Nanobody design against an archaeal RNA polymerase subunit

The target was DNA-directed RNA polymerase subunit H from the DPANN group: MRGDMVEKKIDILKHVLVPKHQILSEKEKLQVLEEYNISPIQLPVIKSKDPIVKAMDAKIGDIIMILRKGPSGEYKYYRRVAD

The starting nanobody, numbered sequentially along its chain, was: QVQLQESGGGLVQAGGSLRLSCAASGSIYGFNIMGWYRQAPGKEREFVAGIHLVGNTEYADSVKGRFTISRDNAKNTVYLQMNSLKPEDTAVYYCAVIDRNDGDDEPGDESEYDYWGQGTQVTVSS

All structures and effects described here came from computational prediction and its scoring of the interface, and none was confirmed by experiment.

Round 1 made the nanobody replacements Tyr29→Ile in CDR1 and Leu53→Met and Gly55→Ile in CDR2. The variant was far inferior by the score to the starting design, which remained the incumbent. Tyr29 had made a backbone hydrogen bond to target Gln42, Leu53 had rested on target Ile38 and Gln42, and Gly55 had grazed target Tyr36. No reliable pose emerged, so the loss could not be traced to any one change.

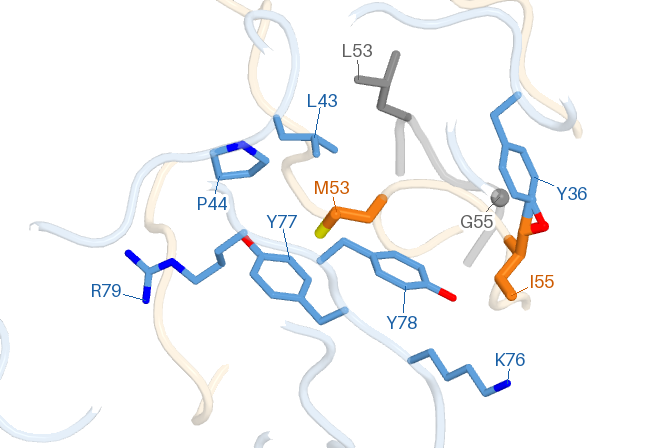
Leu53→Met and Gly55→Ile near target Tyr36, Leu43 and Tyr78, with old side chains gray, new ones orange and target residues blue. Only one of the repeated predictions is pictured each time, with dashes for its possible hydrogen bonds; a bond that most other predictions lack is treated as absent in the text.

Round 2 paired His52→Arg in CDR2 with Asn101→Leu in CDR3. By the score it was about level with the incumbent, which stayed. Arg52 traded histidine's contact with target Tyr77 for packing and a hydrogen bond with target Tyr75, close to the like charge of target Arg68. Leu101 lay against target Gln42 and Pro44 but lacked asparagine's backbone hydrogen bond with target Val45. With other contacts shifting too, gains and losses may have cancelled.

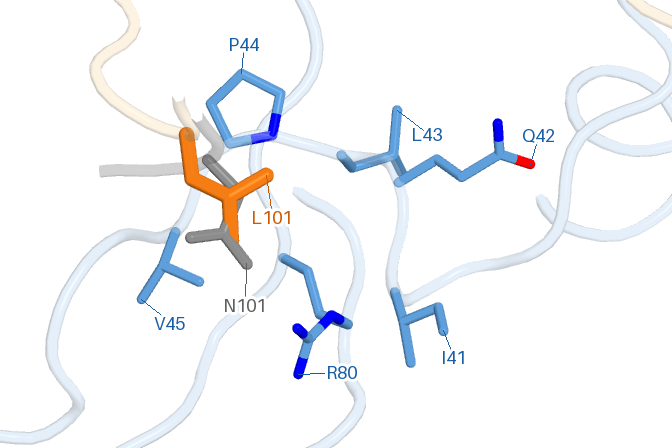
Asn101→Leu beside target Gln42, Pro44 and Val45.

Round 3 combined Leu53→Glu with Asp104→Tyr in CDR3 and proved far inferior by the score. The variant could not be placed with confidence. It put a charge where leucine had covered the greasy side chain of target Ile38, and removed the carboxylate that had formed salt bridges with target Arg68 and Arg79. Either could have been costly.

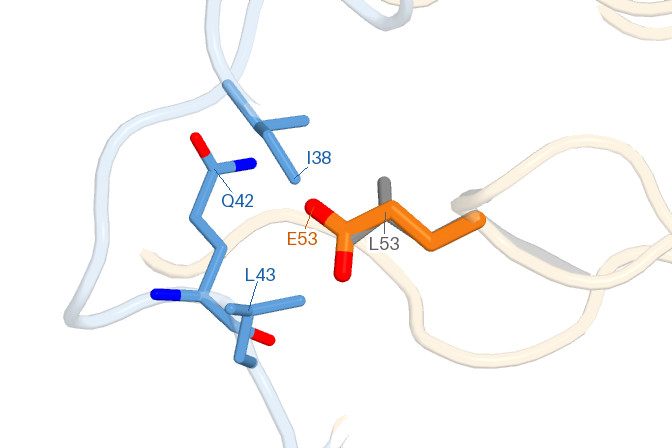
Leu53→Glu near target Ile38, Gln42 and Leu43, with the variant laid onto the earlier design's pose.

In round 4, Leu53→Asp and Gly55→Phe gave a far inferior score. Again there was no dependable pose. Aspartate was probably a poor partner for target Ile38, since burying a charge means stripping away its water, while a phenyl ring may have been too bulky where glycine had just brushed target Tyr36.

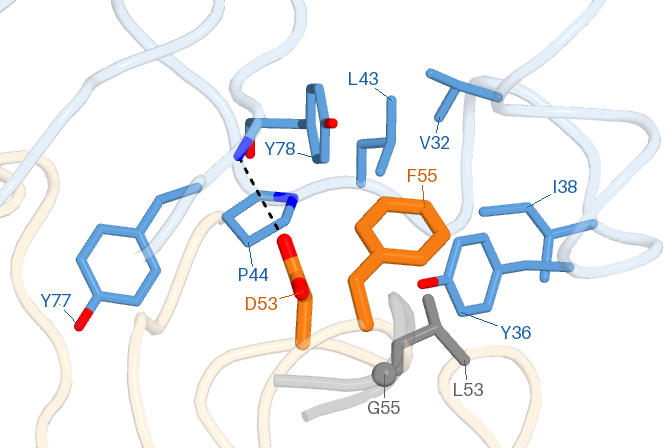
Leu53→Asp and Gly55→Phe near target Tyr36, Ile38 and Tyr78.

Round 5 introduced Val54→Asp and Asp104→Ile. The score rated the pair far inferior, and the binding mode was left uncertain. Val54 had nestled against target Tyr36 and Tyr78, its backbone hydrogen-bonded to Tyr36. The replacements offered a charge to those aromatic rings and a hydrocarbon to the target's arginines, plausibly a mismatch in both places.

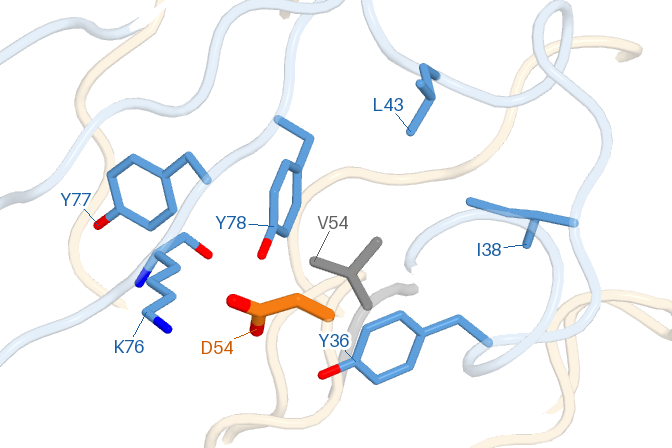
Val54→Asp near target Tyr36, Tyr77 and Tyr78.

Round 6 brought together His52→Arg, Leu53→Ile and, in CDR3, Ile98→Val. This variant was superior by the score and became the incumbent, carrying all three forward. Arg52 kept the contact with target Tyr77, despite the nearby positive charge of target Arg68. Ile53 covered target Ile38 and Gln42 as leucine had, and position 98 had no steady target contact before or after. A subtler fit was possible, but the contacts did not explain the gain.

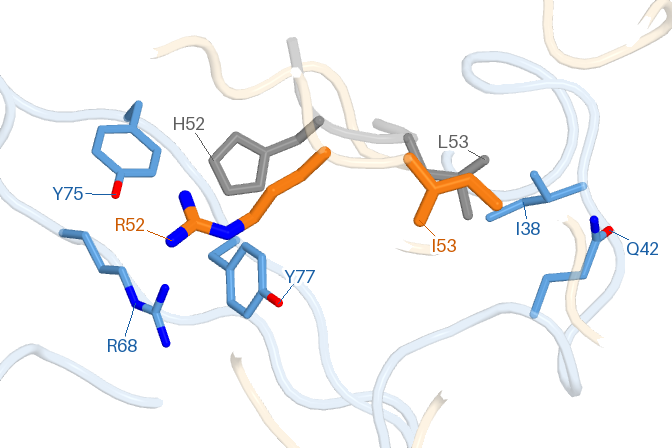
Leu53→Ile and His52→Arg with target Ile38, Gln42, Arg68 and Tyr77.

Round 7 tested Asn101→Leu with Asp105→Tyr. Superior by the score, it took over as incumbent with both replacements. Leucine gave up a hydrogen bond that Asn101 had been making to the backbone of target Ile41, but it packed against target Gln42 and Pro44 and, unlike in round 2, kept the backbone bond with target Val45. The nanobody's Ile53 now reached Pro44 too. Nonpolar cover over the proline may have helped, although an indirect effect of Tyr105, which had no steady target contact, could not be excluded.

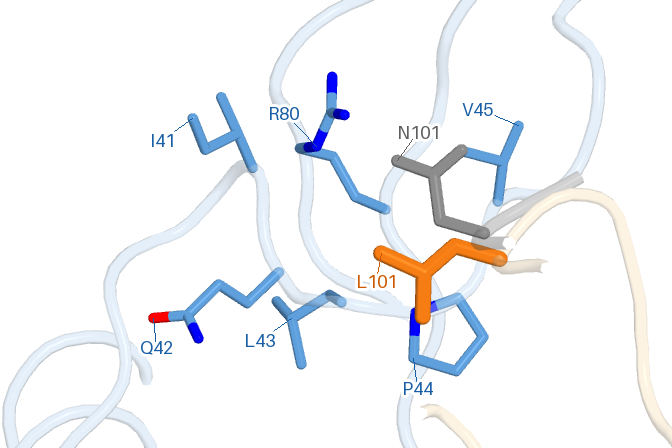
Asn101→Leu with target Ile41, Gln42, Pro44 and Val45.

Round 8 made Phe31→Ile in CDR1, Ile53→Leu and Leu101→Gly, and came out far inferior by the score. No trustworthy pose was found. Phe31 had made no steady target contact, and leucine at 53 had been compatible with the starting pose. Suspicion therefore fell on glycine, which removed the side chain covering target Gln42 and Pro44 and may have loosened the loop.

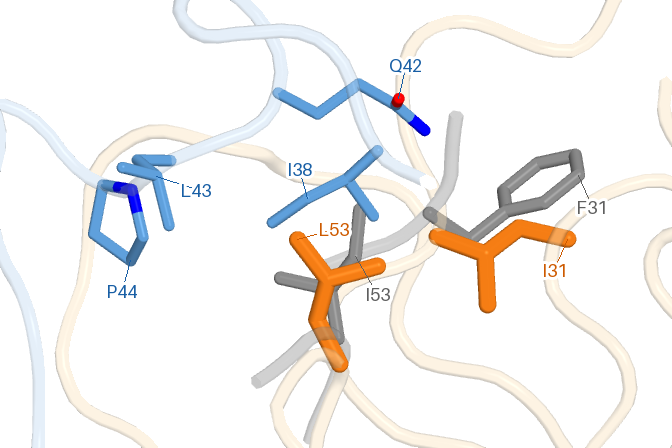
Ile53→Leu and Phe31→Ile, shown with target Ile38, Gln42 and Pro44.

The replacements in round 9 were Val54→Phe, Gly55→Ala and Leu101→Trp. Their score was far inferior to the incumbent's. Phe54 added contacts with target Leu43 and Pro44 but lost the backbone hydrogen bond to target Tyr36, which Ala55 still only skimmed. Trp101 touched Pro44 and formed a backbone hydrogen bond to target Arg79, giving up target Gln42 and the bond with target Val45. The larger rings seemed to gain surface at the expense of backbone alignment.

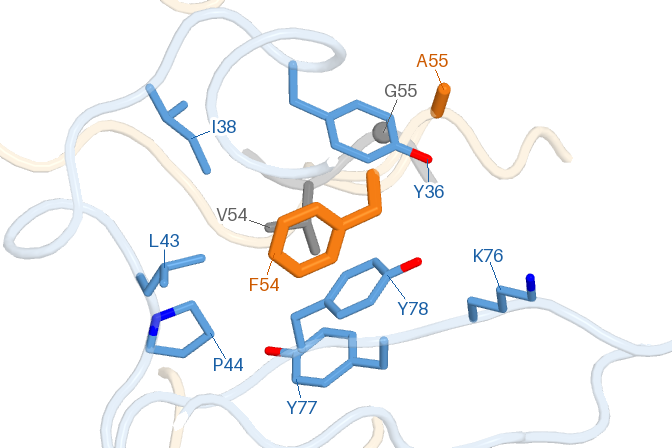
Val54→Phe and Gly55→Ala among target Tyr36, Leu43, Pro44 and Tyr78.

Round 10 tried Val54→Thr, Asn56→Pro and Gly103→Glu, with a far inferior score as the result. Thr54 retained the contacts with target Tyr36 and Tyr78 but not the one valine had by then with target Tyr77. Pro56 sat on target Tyr75 as asparagine had, and Glu103 lost glycine's faint touches around target Pro44 and Arg79. These modest changes did not account for so large a fall, though altered loop geometry might have contributed.

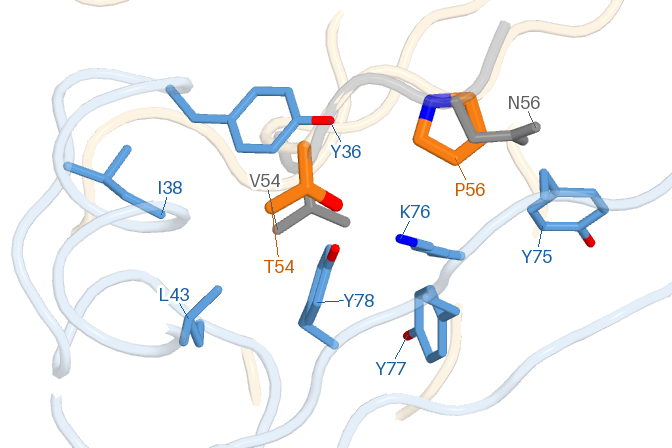
Val54→Thr and Asn56→Pro near target Tyr36, Tyr75, Tyr77 and Tyr78.

Round 11 joined Asn56→Ile to Leu101→Asp. By the score the variant was far inferior, and its placement was unresolved. Aspartate would have brought a charge to the surface of target Gln42 and Pro44 that leucine had covered. Isoleucine also replaced a polar side chain lying on target Tyr75, and the two effects could not be separated.

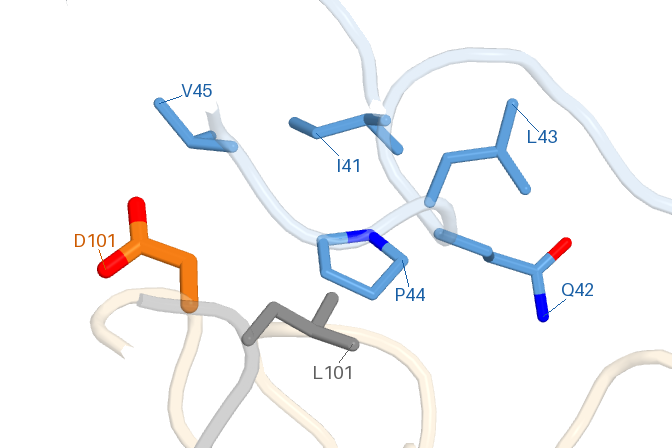
Leu101→Asp near target Gln42, Pro44 and Val45.

Round 12 consisted of Arg52→His and Glu106→Asp in CDR3. It was inferior by the score. Histidine still lay against target Tyr77 and removed the like-charge approach to target Arg68. However, Glu106 had been forming a salt bridge with Arg68 in the incumbent, and aspartate, one methylene shorter, made no steady contact. Lost reach was a plausible cause, though the reversion at 52 may also have mattered.

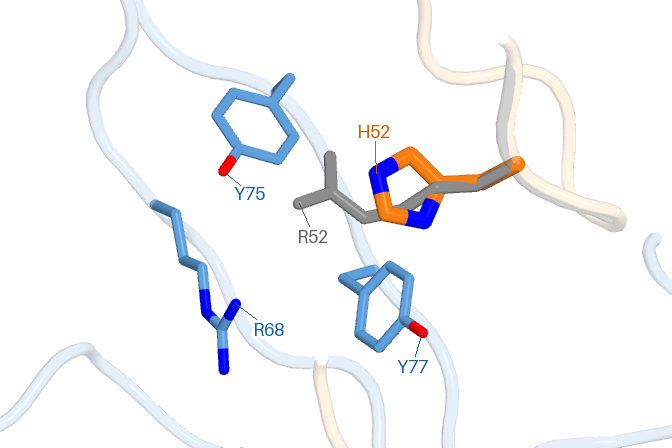
Arg52→His beside target Arg68, Tyr75 and Tyr77.

In round 13 the replacements were Tyr29→His, Gly30→Pro and Asp104→Glu. The score was far inferior, and no convincing pose appeared. Tyr29 had contacted target Ile41 and Gln42, with Gly30 just reaching the latter. Asp104 had paired with target Arg68 while packing against and hydrogen-bonding to target Tyr77. Glutamate preserved the charge, so its extra length or the changes in CDR1, including a rigid proline, were likelier explanations.

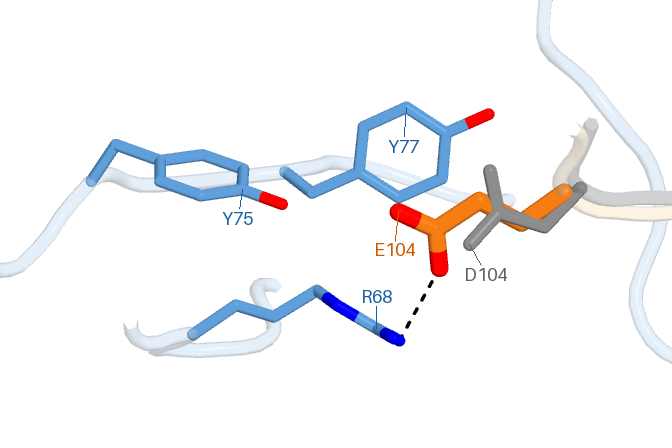
Asp104→Glu near target Arg68, Tyr75 and Tyr77.

Round 14 combined Tyr29→Gly with Asp102→Ser in CDR3 and was far inferior by the score. Gly29 kept the backbone hydrogen bond to target Gln42 but had no ring to lay on target Ile41. Ser102 still grazed target Val45 while losing a faint contact with target Arg79, and the nanobody's Asp104 lost its hydrogen bond to target Tyr77. Several small losses may have added up.

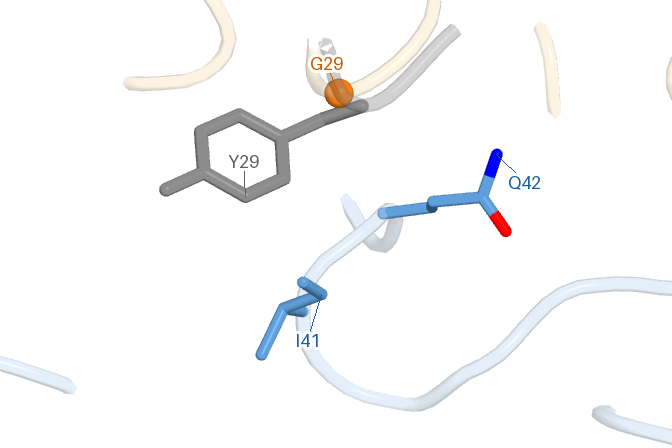
Tyr29→Gly beside target Ile41 and Gln42.

Round 15 applied Tyr29→Lys, Arg52→His and Val54→Ile. The incumbent stood, as the variant scored far inferior. Its pose was too uncertain to read. Histidine at 52 had allowed a pose before, which pointed toward the lysine replacing a ring on target Ile41, or toward isoleucine's extra carbon among target Tyr36, Tyr77 and Tyr78.

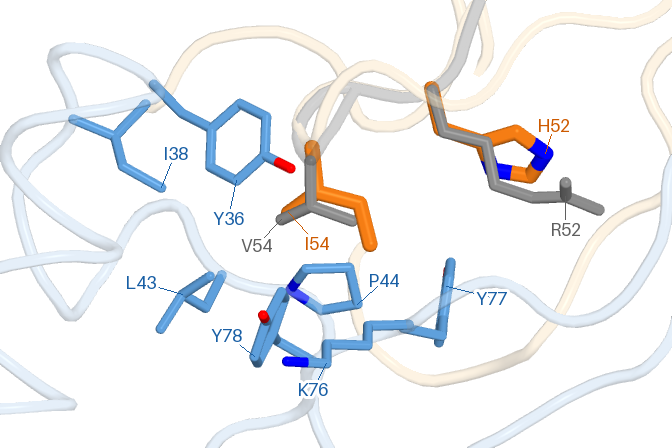
Val54→Ile and Arg52→His near target Tyr36, Tyr77 and Tyr78.

Round 16 made Arg52→Leu and Val54→Leu. This too was far inferior by the score, with no settled binding mode. Leu52 removed a polar side chain from beside target Tyr77, and Leu54 changed the size and branching of the group against the target's tyrosines. Hydrophobicity alone was apparently not enough here.

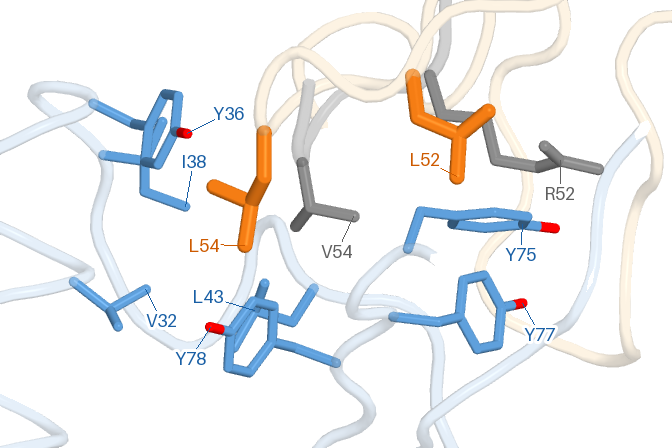
Val54→Leu and Arg52→Leu near target Tyr36, Tyr75, Tyr77 and Tyr78.

Round 17 paired Phe31→Ile with Asp102→Tyr. The score found it superior, and both replacements passed into a new incumbent. Where aspartate had hardly touched target Val45 and Arg79, tyrosine packed against target Val45, Lys47 and Asp83 and hydrogen-bonded to the backbone of Asp83. Meanwhile the nanobody's Tyr29 lost its contacts with target Ile41 and Gln42, and its Asp104 lost the hydrogen bond to target Tyr77. As position 31 still had no steady target contact, Tyr102 was the likelier source of the gain, though it was not tested alone.

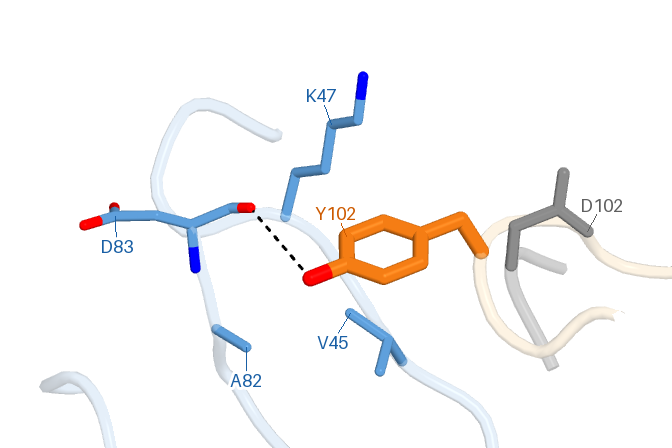
Asp102→Tyr with target Val45, Lys47, Ala82 and Asp83.

Round 18 introduced Gly55→Trp and Leu101→Lys, which proved far inferior by the score. Trp55 gained packing against target Glu35 and Tyr36. Lys101 kept the backbone bond with target Val45 and hydrogen-bonded to the backbone of target Ile41, but it abandoned target Gln42 and Pro44 and approached the positive target Arg80. Repulsion and lost packing may have outweighed the new contacts, or tryptophan may have strained its loop.

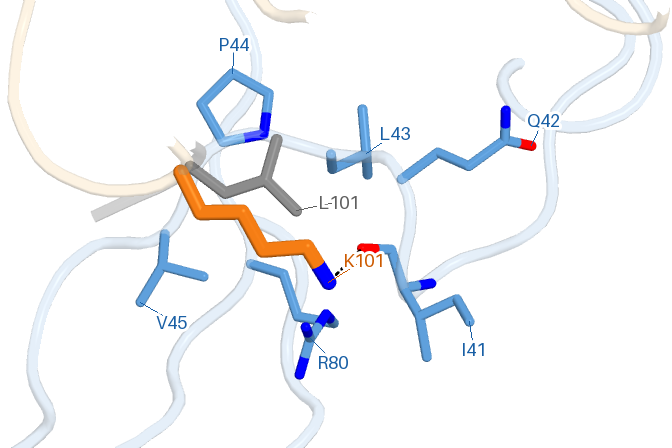
Leu101→Lys near target Ile41, Pro44, Val45 and Arg80.

Round 19 tested Arg52→Asn with Tyr102→His. The variant was far inferior by the score and had no credible pose. Both side chains became shorter, so asparagine may have fallen short of target Tyr77, and histidine may have failed to span target Val45, Lys47 and Asp83 as tyrosine had.

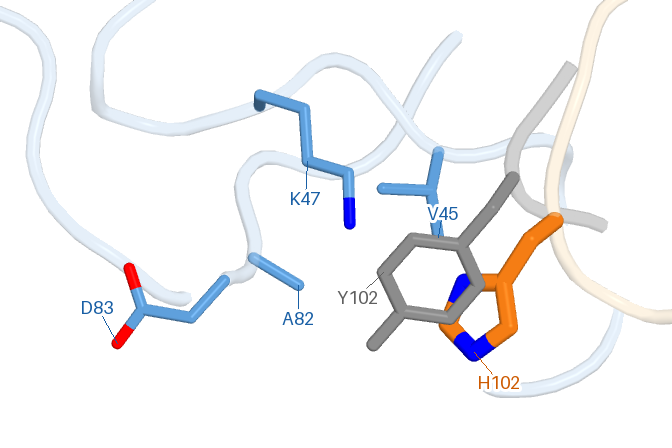
Tyr102→His near target Val45, Lys47 and Asp83.

The best design was therefore the incumbent from round 17, carrying Phe31→Ile, His52→Arg, Leu53→Ile, Ile98→Val, Asn101→Leu, Asp102→Tyr and Asp105→Tyr. It was far superior to the start by the score, and its interface was predicted with confidence.

Its sequence was: QVQLQESGGGLVQAGGSLRLSCAASGSIYGINIMGWYRQAPGKEREFVAGIRIVGNTEYADSVKGRFTISRDNAKNTVYLQMNSLKPEDTAVYYCAVVDRLYGDYEPGDESEYDYWGQGTQVTVSS

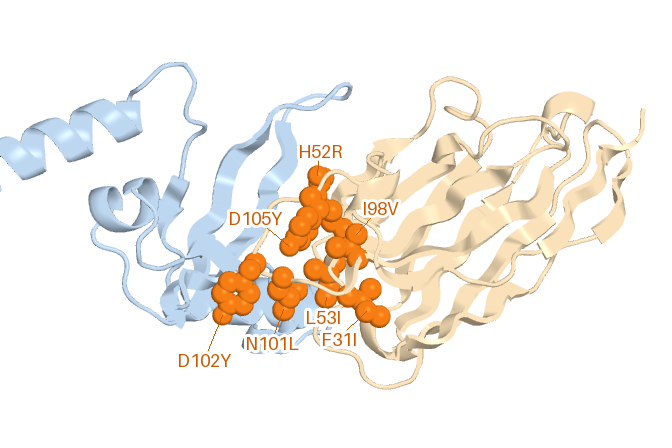
The whole final complex, with the target pale blue, the nanobody pale orange and side chains that differ from the start as orange spheres.

The predictions favored an interface carried by CDR2 and CDR3. In CDR2 they favored a branched nonpolar residue at 53, against target Ile38, Gln42 and Pro44, and a compact valine at 54, against target Tyr36, Tyr77 and Tyr78 with a backbone hydrogen bond to Tyr36. Arg52 and Asn56 lay on target Tyr77 and Tyr75 respectively, with Gly55 kept between them, while framework Asn73 hydrogen-bonded to the backbone of target Tyr36 and packed on target Ile38. In CDR3 the predictions favored leucine at 101, covering target Gln42 and Pro44 while pairing its backbone with target Val45, tyrosine at 102, reaching target Lys47 and Asp83, and aspartate at 104, opposite target Arg68.

The predictions disfavored variants with charges at 53, 54 or 101, larger residues at 54 or 55, glycine or tryptophan at 101, or any substitute tried for Tyr29 or Asp104. Because the replacements always came in groups, these preferences remained inferences. Overall, the modelled target favored closely fitting nonpolar side chains, intact backbone hydrogen bonds and an acid facing its Arg68.